Minibinder design against a Parcubacteria thioredoxin domain-containing protein

The binder covers a surface of this thioredoxin domain-containing protein made of an exposed hydrophobic loop and the start of the next helix, with charged residues on either side. All structures and rankings here are computational predictions, and none comes from an assay.

Target sequence: MTIMKIIKFTALWCADCIVMRKTWVEISETFPQLEIEEYDFDEHEDVLKNYDVKKVPLTIFLDAEGNEVLRLEGMQNKKDLMEIIEQNLK

Starting binder, 93 residues: NNEILELILELAPGLSLPELARALKELIRTTEVDKPEFFEVLIEILEFFAEKSDDRRRRRALRKYIRAFKKIRNNPDVDEEVYILYLEELISI

The two are predicted to dock like this:
Amino acid sequence: MTIMKIIKFTALWCADCIVMRKTWVEISETFPQLEIEEYDFDEHEDVLKNYDVKKVPLTIFLDAEGNEVLRLEGMQNKKDLMEIIEQNLK
Amino acid sequence: NNEILELILELAPGLSLPELARALKELIRTTEVDKPEFFEVLIEILEFFAEKSDDRRRRRALRKYIRAFKKIRNNPDVDEEVYILYLEELISI
């Protein structure tokens, strides 16, 4: 297993983020062992700076030591995102 | 349709936010809606409920939606499916 945690960045004005919400519900139900944190782009300046967040949606995968191992910028379809998660949890 | 949106605004004081959100969903499904006007109606409804609410967390949540809608009301890339998703969130808030 190469990932332990996902950090995602969203905003209410981000239409793609809103579309992806259903996908994230399905991911959390499919992979209950996976820790998923969400940060609002407009509210968490320190976290935004730490991860160099420039736009949303943004999905960051962290390993067990907290190191960034993958970064997905922009809209992701459910099938692609779930395949990436499955491949990296094994 | 300006006339139906104006009617919804006139009815707003007598309805809950979920009832208004459901009415707006039906409007989108049954008629063509001008996007800027749709979001202006949503903003006015949310401002009414934010001002009426005694709950600080609810007021803050409503104001976050107001700011978001002000940003996207003139964005041509936001399509009708996204309007419905926003309205579904407001039903559960």

At the start, binder helix 4 lies across target loop residues L12 and W13 and reaches the acidic D40 and E43. Binder helix 5 meets target A15, I18, V19 and R21, as well as L12. Each candidate is built from the best design so far and compared with it. All edits are in the binder.

Candidate 1. L20A ranks better and is carried forward. Position 20, in helix 2, has no lasting contact with the target as leucine or alanine, so the interface does not explain the gain.

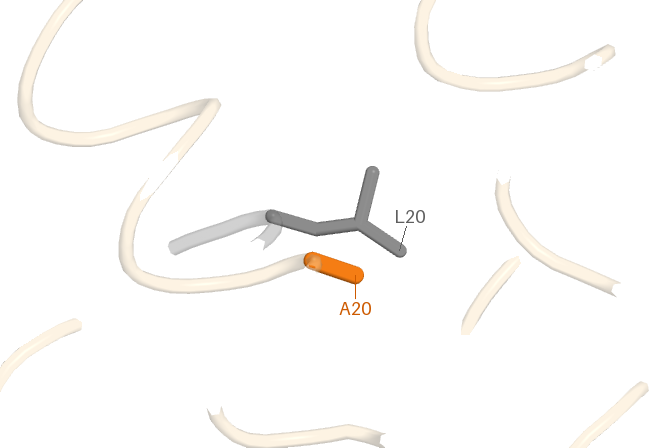
L20A, with no target residue near enough to draw; close-ups show the old side chain gray, the new one orange and target residues blue. Only one of the repeated predictions is pictured each time, with dashes for its possible hydrogen bonds; some don't hold up in repeat predictions, and the text doesn't count them.

Candidate 2. Y65L with Y86R ranks far worse, and no reliable binding mode is predicted. Y65 in helix 4 rests against target L12. Y86 in helix 5 touches target L12 and I18 and hydrogen-bonds to the L12 backbone. Arginine probably suits this hydrophobic spot poorly, but either edit could be responsible.

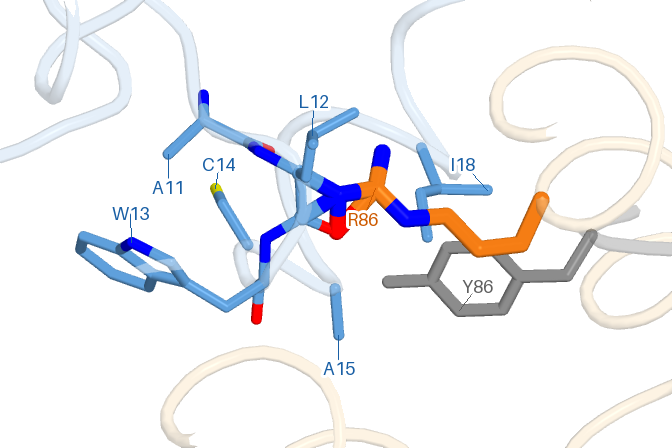
Y86R beside target L12, W13 and I18.

Candidate 3. Y86R with E89Q is far inferior by the score and cannot be placed with confidence. Besides replacing the tyrosine, it neutralizes E89, the helix 5 salt-bridge partner of target R21. The two losses cannot be separated here.

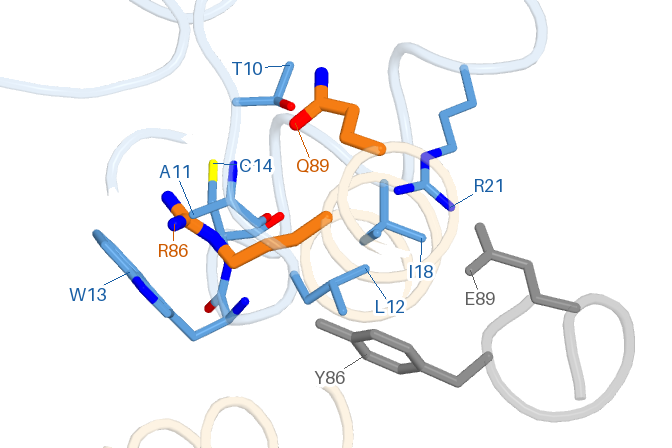
Y86R and E89Q, laid onto the earlier pose, near target L12, I18 and R21.

Candidate 4. L85S ranks far worse, leaving the complex uncertain. L85 in helix 5 lies against target I18 and V19. A small polar serine cannot supply the same hydrophobic cover, which this design, in its present pose, appears to need.

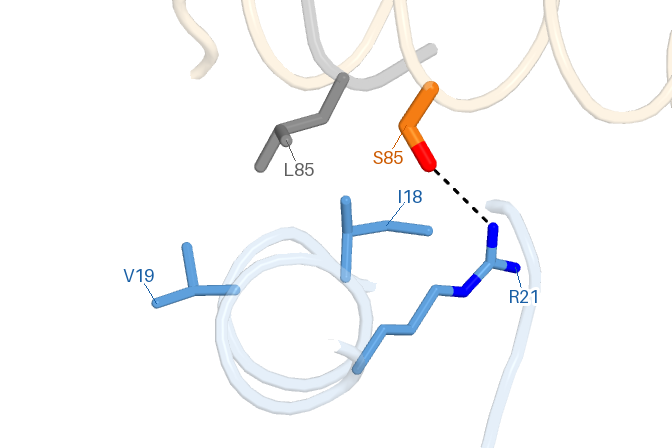
L85S near target I18, V19 and R21.

Candidate 5. K64R with E89D is superior by the score, and both edits are kept. In helix 4, R64 retains the lysine's contacts with target L12 and E43 and its salt bridges to D40 and E43. The shorter D89 keeps the salt bridge to target R21 but no longer nestles against it, while binder V82 gains contact with target I18. Both edits preserve charge pairing, and neither can be credited alone.

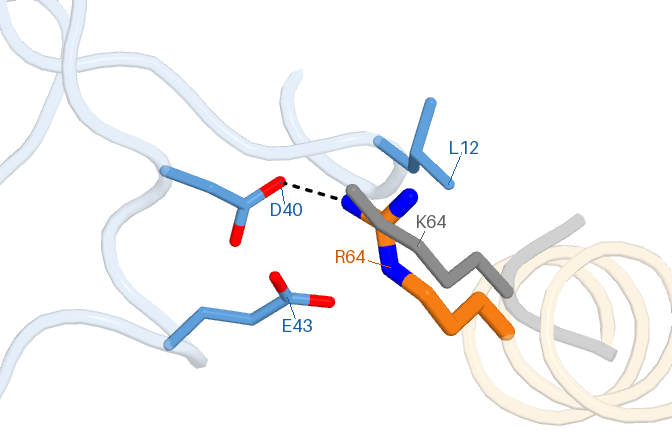
K64R with target L12, D40 and E43.

Candidate 6. Y86D ranks far worse, with no dependable placement. Aspartate is likely too short to reach the target L12 backbone, and it puts a charge where a ring covered L12 and I18.

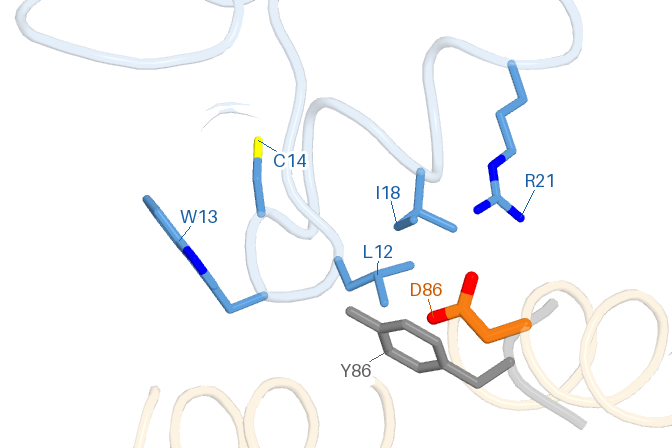
Y86D, laid onto the earlier pose, near target L12, I18 and R21.

Candidate 7. D89H is far inferior by the score, and its docking is unresolved. Histidine lacks the negative charge that pairs with target R21, so the lost salt bridge is the likely cause.

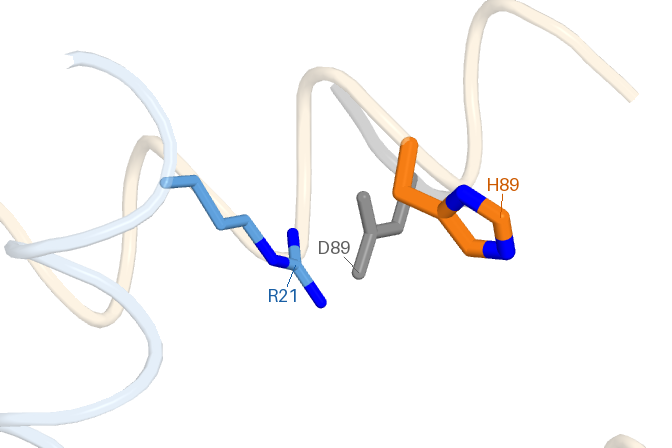
D89H, laid onto the earlier pose, beside target R21.

Candidate 8. Y86F ranks far worse and yields no trustworthy complex. Phenylalanine keeps the ring and lacks only the hydroxyl. This suggests that covering target L12 and I18 is not enough without the hydrogen bond to the L12 backbone.

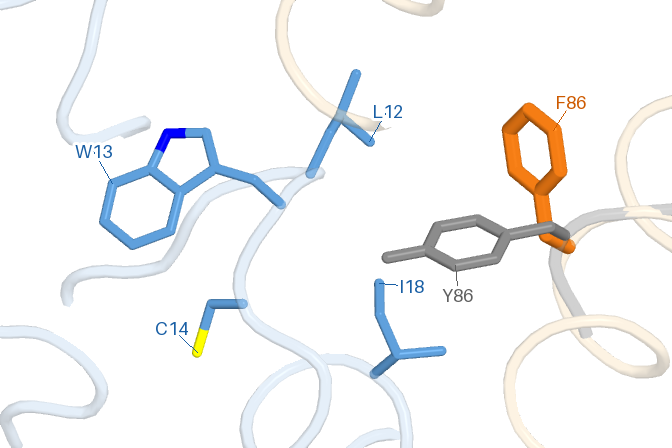
Y86F, laid onto the earlier pose, near target L12, W13 and I18.

Candidate 9. With D89V the design ranks far worse and its position becomes uncertain. Valine offers target R21 neither a charge nor a hydrogen bond, and its branched shape is unfavorable in helices. Taken with D89H, the result points to a need for an acid here.

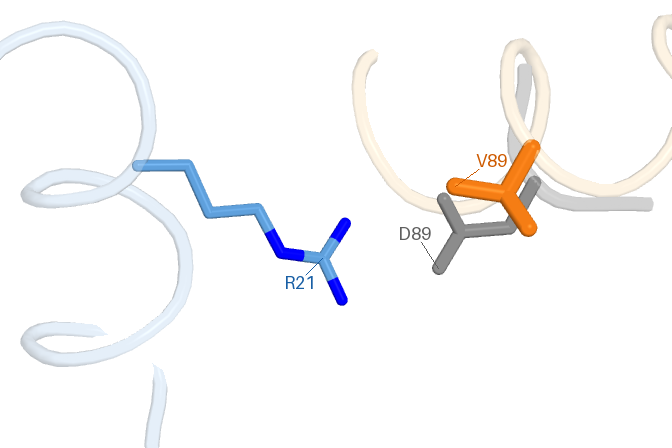
D89V, laid onto the earlier pose, beside target R21.

Candidate 10. I72M with Y86I is far inferior by the score, without a credible binding mode. I72 in helix 4 touches target W13, and methionine keeps that position hydrophobic. Isoleucine at 86 lacks both ring and hydroxyl, which could account for the drop, so little is learned about methionine.

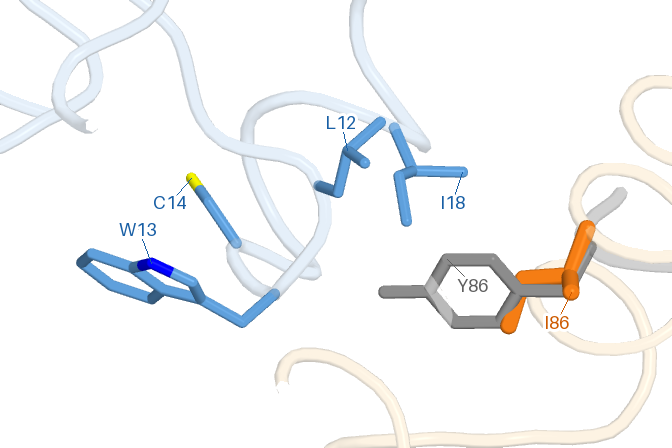
Y86I near target L12, W13 and I18.

Candidate 11. R60Y with Y86F ranks far worse and again cannot be docked reliably. R60 in helix 4 only grazes target E43. Y86F has this effect by itself, so all that can be said of R60Y is that it does not compensate.

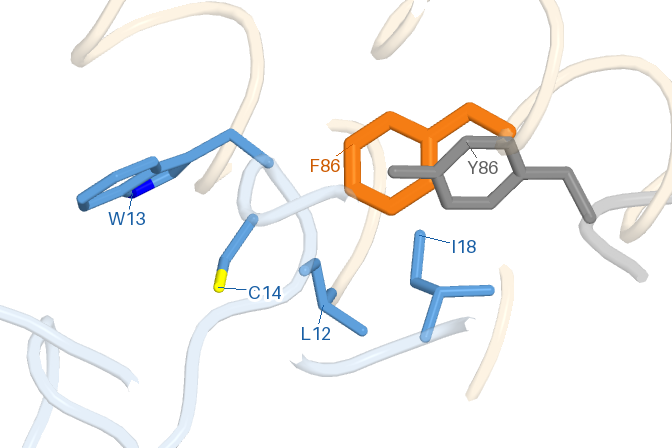
Y86F beside target L12, W13 and I18.

Candidate 12. The pair R64V and V82F ranks far worse, with the pose in doubt. Valine at 64 cannot form the salt bridges to target D40 and E43. Phenylalanine in helix 5 may be too bulky where V82 meets target A15 and I18. Either could be the cause.

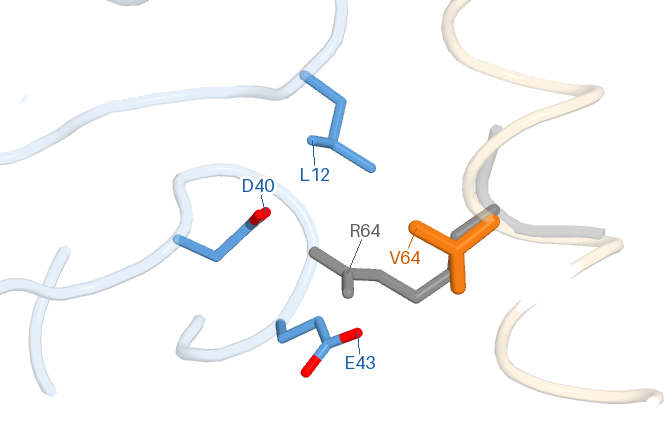
R64V, laid onto the earlier pose, near target L12, D40 and E43.

Candidate 13. Y86K with D89N is far inferior by the score, and no convincing complex emerges. Lysine replaces the ring at target L12 and I18 with a flexible, charged chain. Asparagine has the shape of aspartate but lacks its charge for target R21. Both positions have already proved sensitive alone.

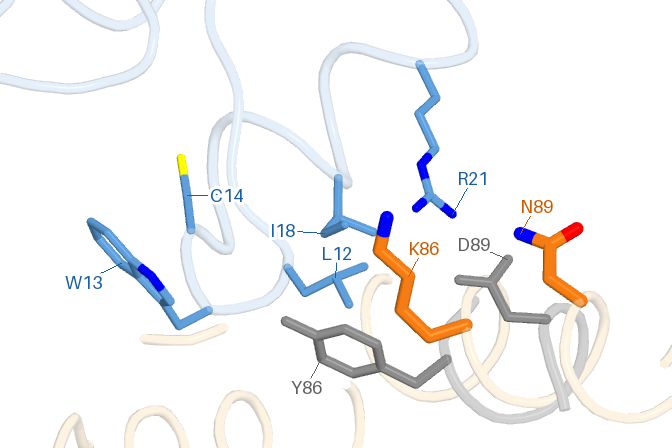
Y86K and D89N, laid onto the earlier pose, near target L12, I18 and R21.

Candidate 14. L15G with L85S ranks better, and both edits are carried forward. Binder position 15, in a loop, makes no persistent target contact before or after. The binder shifts on the target: S85 hydrogen-bonds to target R21 where L85 touched I18, and binder I72 gains contact with target A15. L85S alone ranked far worse in candidate 4, so its effect seems to depend on context. Glycine may help the binder adjust, but K64R and E89D have also been added since then.

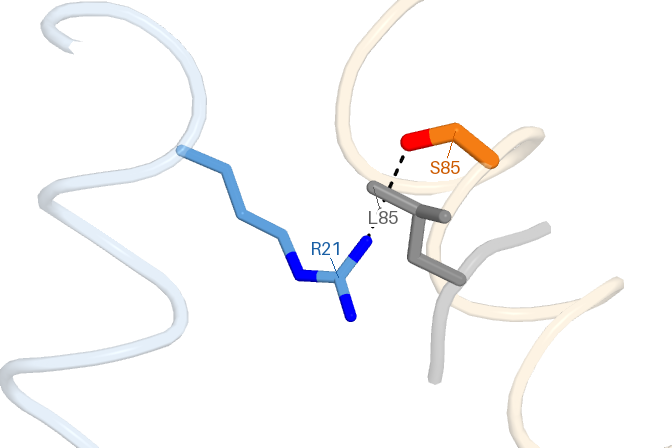
L85S beside target R21, with the old binder laid onto the new pose.

Candidate 15. P13G with F48Y ranks far worse. Neither binder position, one in a loop and one in helix 3, holds a target contact before or after. Binder E81 even gains a salt bridge to target K22, so the contacts do not explain the drop. An effect on the binder's own fold is possible.

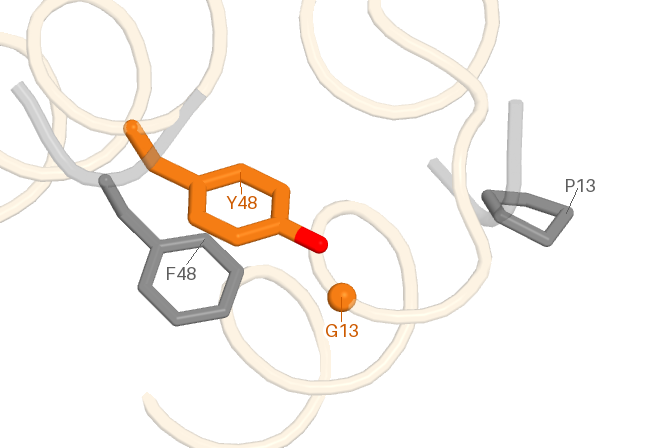
P13G and F48Y, with the old binder laid onto the new pose and no target residue near enough to draw.

Candidate 16. A68Y with I72Y is far inferior by the score and has no well-defined placement. In helix 4, A68 sits against target W13 and A15, and I72 against A15 and I18. Large rings probably crowd this close-fitting stretch, though neither edit is tested alone.

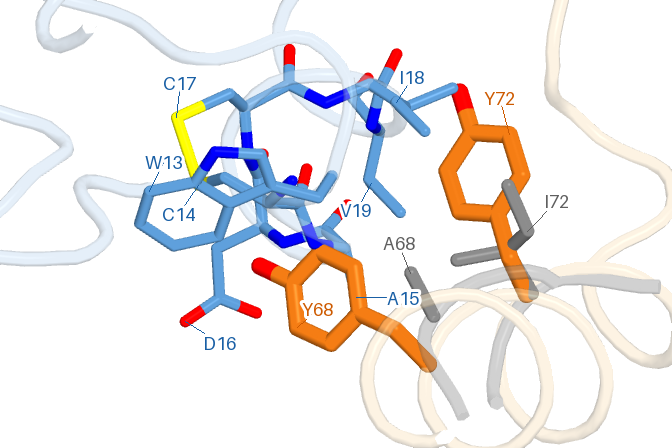
A68Y and I72Y, laid onto the earlier pose, near target W13, A15 and I18.

Candidate 17. I4E with E37T ranks about the same and is not kept. Position 4 in helix 1 and position 37 in a loop make no regular target contact in either form, consistent with the unchanged ranking.

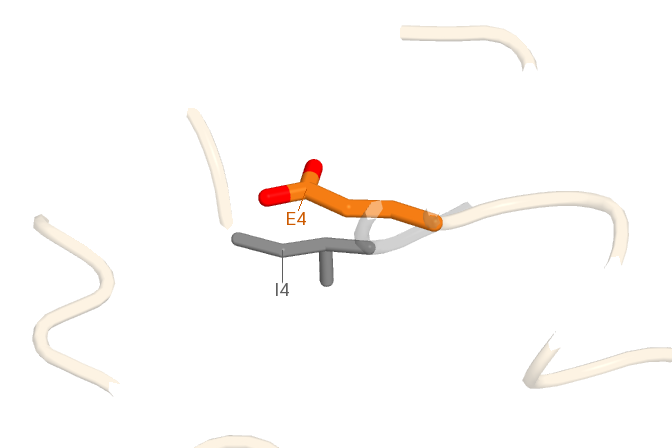
I4E, with no target residue near enough to draw.

Candidate 18. D77N with Y86S ranks far worse. Loop residue D77 only brushes target V19 and K22, and N77 has no lasting contact. S86 just reaches target I18, giving up the tyrosine's backbone hydrogen bond and its contacts with L12 and R21. The binder shifts, so that its Y83 bonds to the target L12 backbone, its K71 pairs with D42 and its V82 meets V19. These gains evidently do not offset the losses, which include the D89 salt bridge to R21 and the I72 contact with A15.

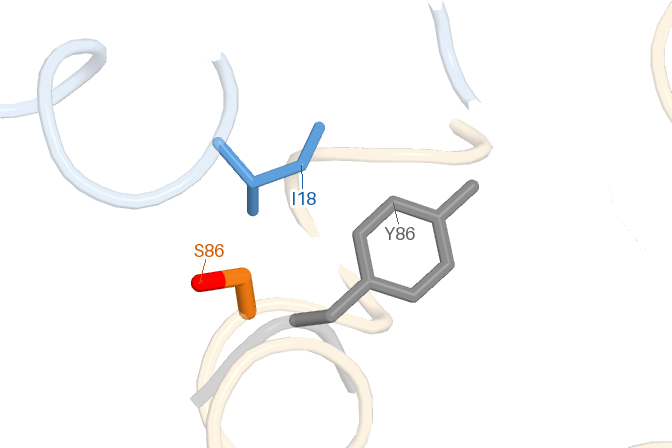
Y86S near target I18, with the old binder laid onto the new pose.

Candidate 19. K71F with D77A ranks far worse, and the predicted arrangement is unreliable. K71 in helix 4 lies against target A15, where a rigid ring may fit badly. Alanine removes the acid that lies near target V19 and K22. The cause cannot be assigned to either edit.

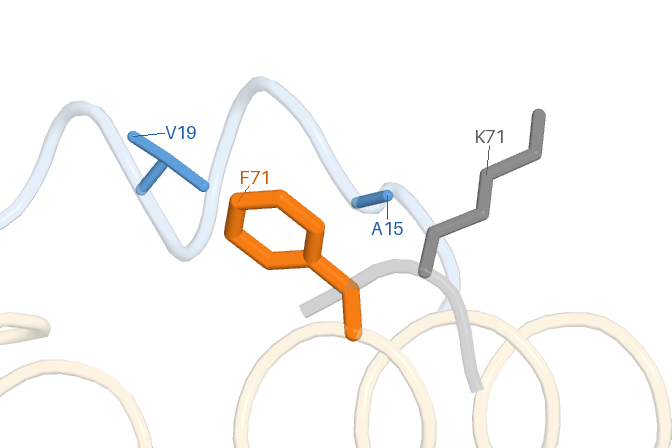
K71F, laid onto the earlier pose, near target A15 and V19.

The best design overall is candidate 14, which carries L15G, L20A, K64R, L85S and E89D. It ranks far better than the start, and its interface is predicted with confidence.

Final binder: NNEILELILELAPGGSLPEAARALKELIRTTEVDKPEFFEVLIEILEFFAEKSDDRRRRRALRRYIRAFKKIRNNPDVDEEVYISYLEDLISI

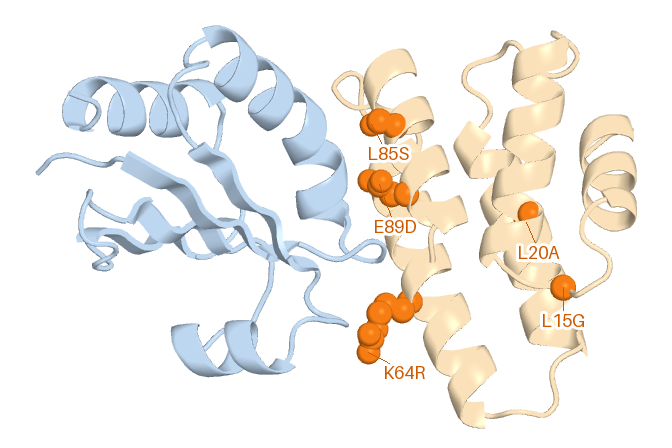
The final complex, with the target pale blue, the binder pale orange and side chains that differ from the start as orange spheres.

The predictions favor, above all, tyrosine at binder position 86, with its ring against target L12, I18 and R21 and a hydrogen bond to the L12 backbone. Every candidate that replaces it ranks far worse, even with phenylalanine. They also favor an acid at 89, aspartate or glutamate, to pair with target R21. Serine at 85 can bond to the same arginine, but is favored only in the shifted pose, alongside the other retained edits.

Around these positions, the modelled interface relies on close hydrophobic cover. Binder Y65, L90 and I93 meet target L12, while R64, Y65 and A68 meet W13, with R64 no longer bridging to D40 and E43. Binder A68, K71 and I72 cover target A15, and I72, N75 and V78 cover the I18 and V19 patch. Farther along, binder V82 lies against target R21 and K22, and D79 pairs with K22. Binder E81 sits near the like-charged target E29, a possible repulsion that remains untested.

The predictions argue against losing the hydroxyl at 86 or the charge at 89. More tentatively, since those edits come only in pairs, they disfavor aromatic bulk at 68, 71, 72 and 82.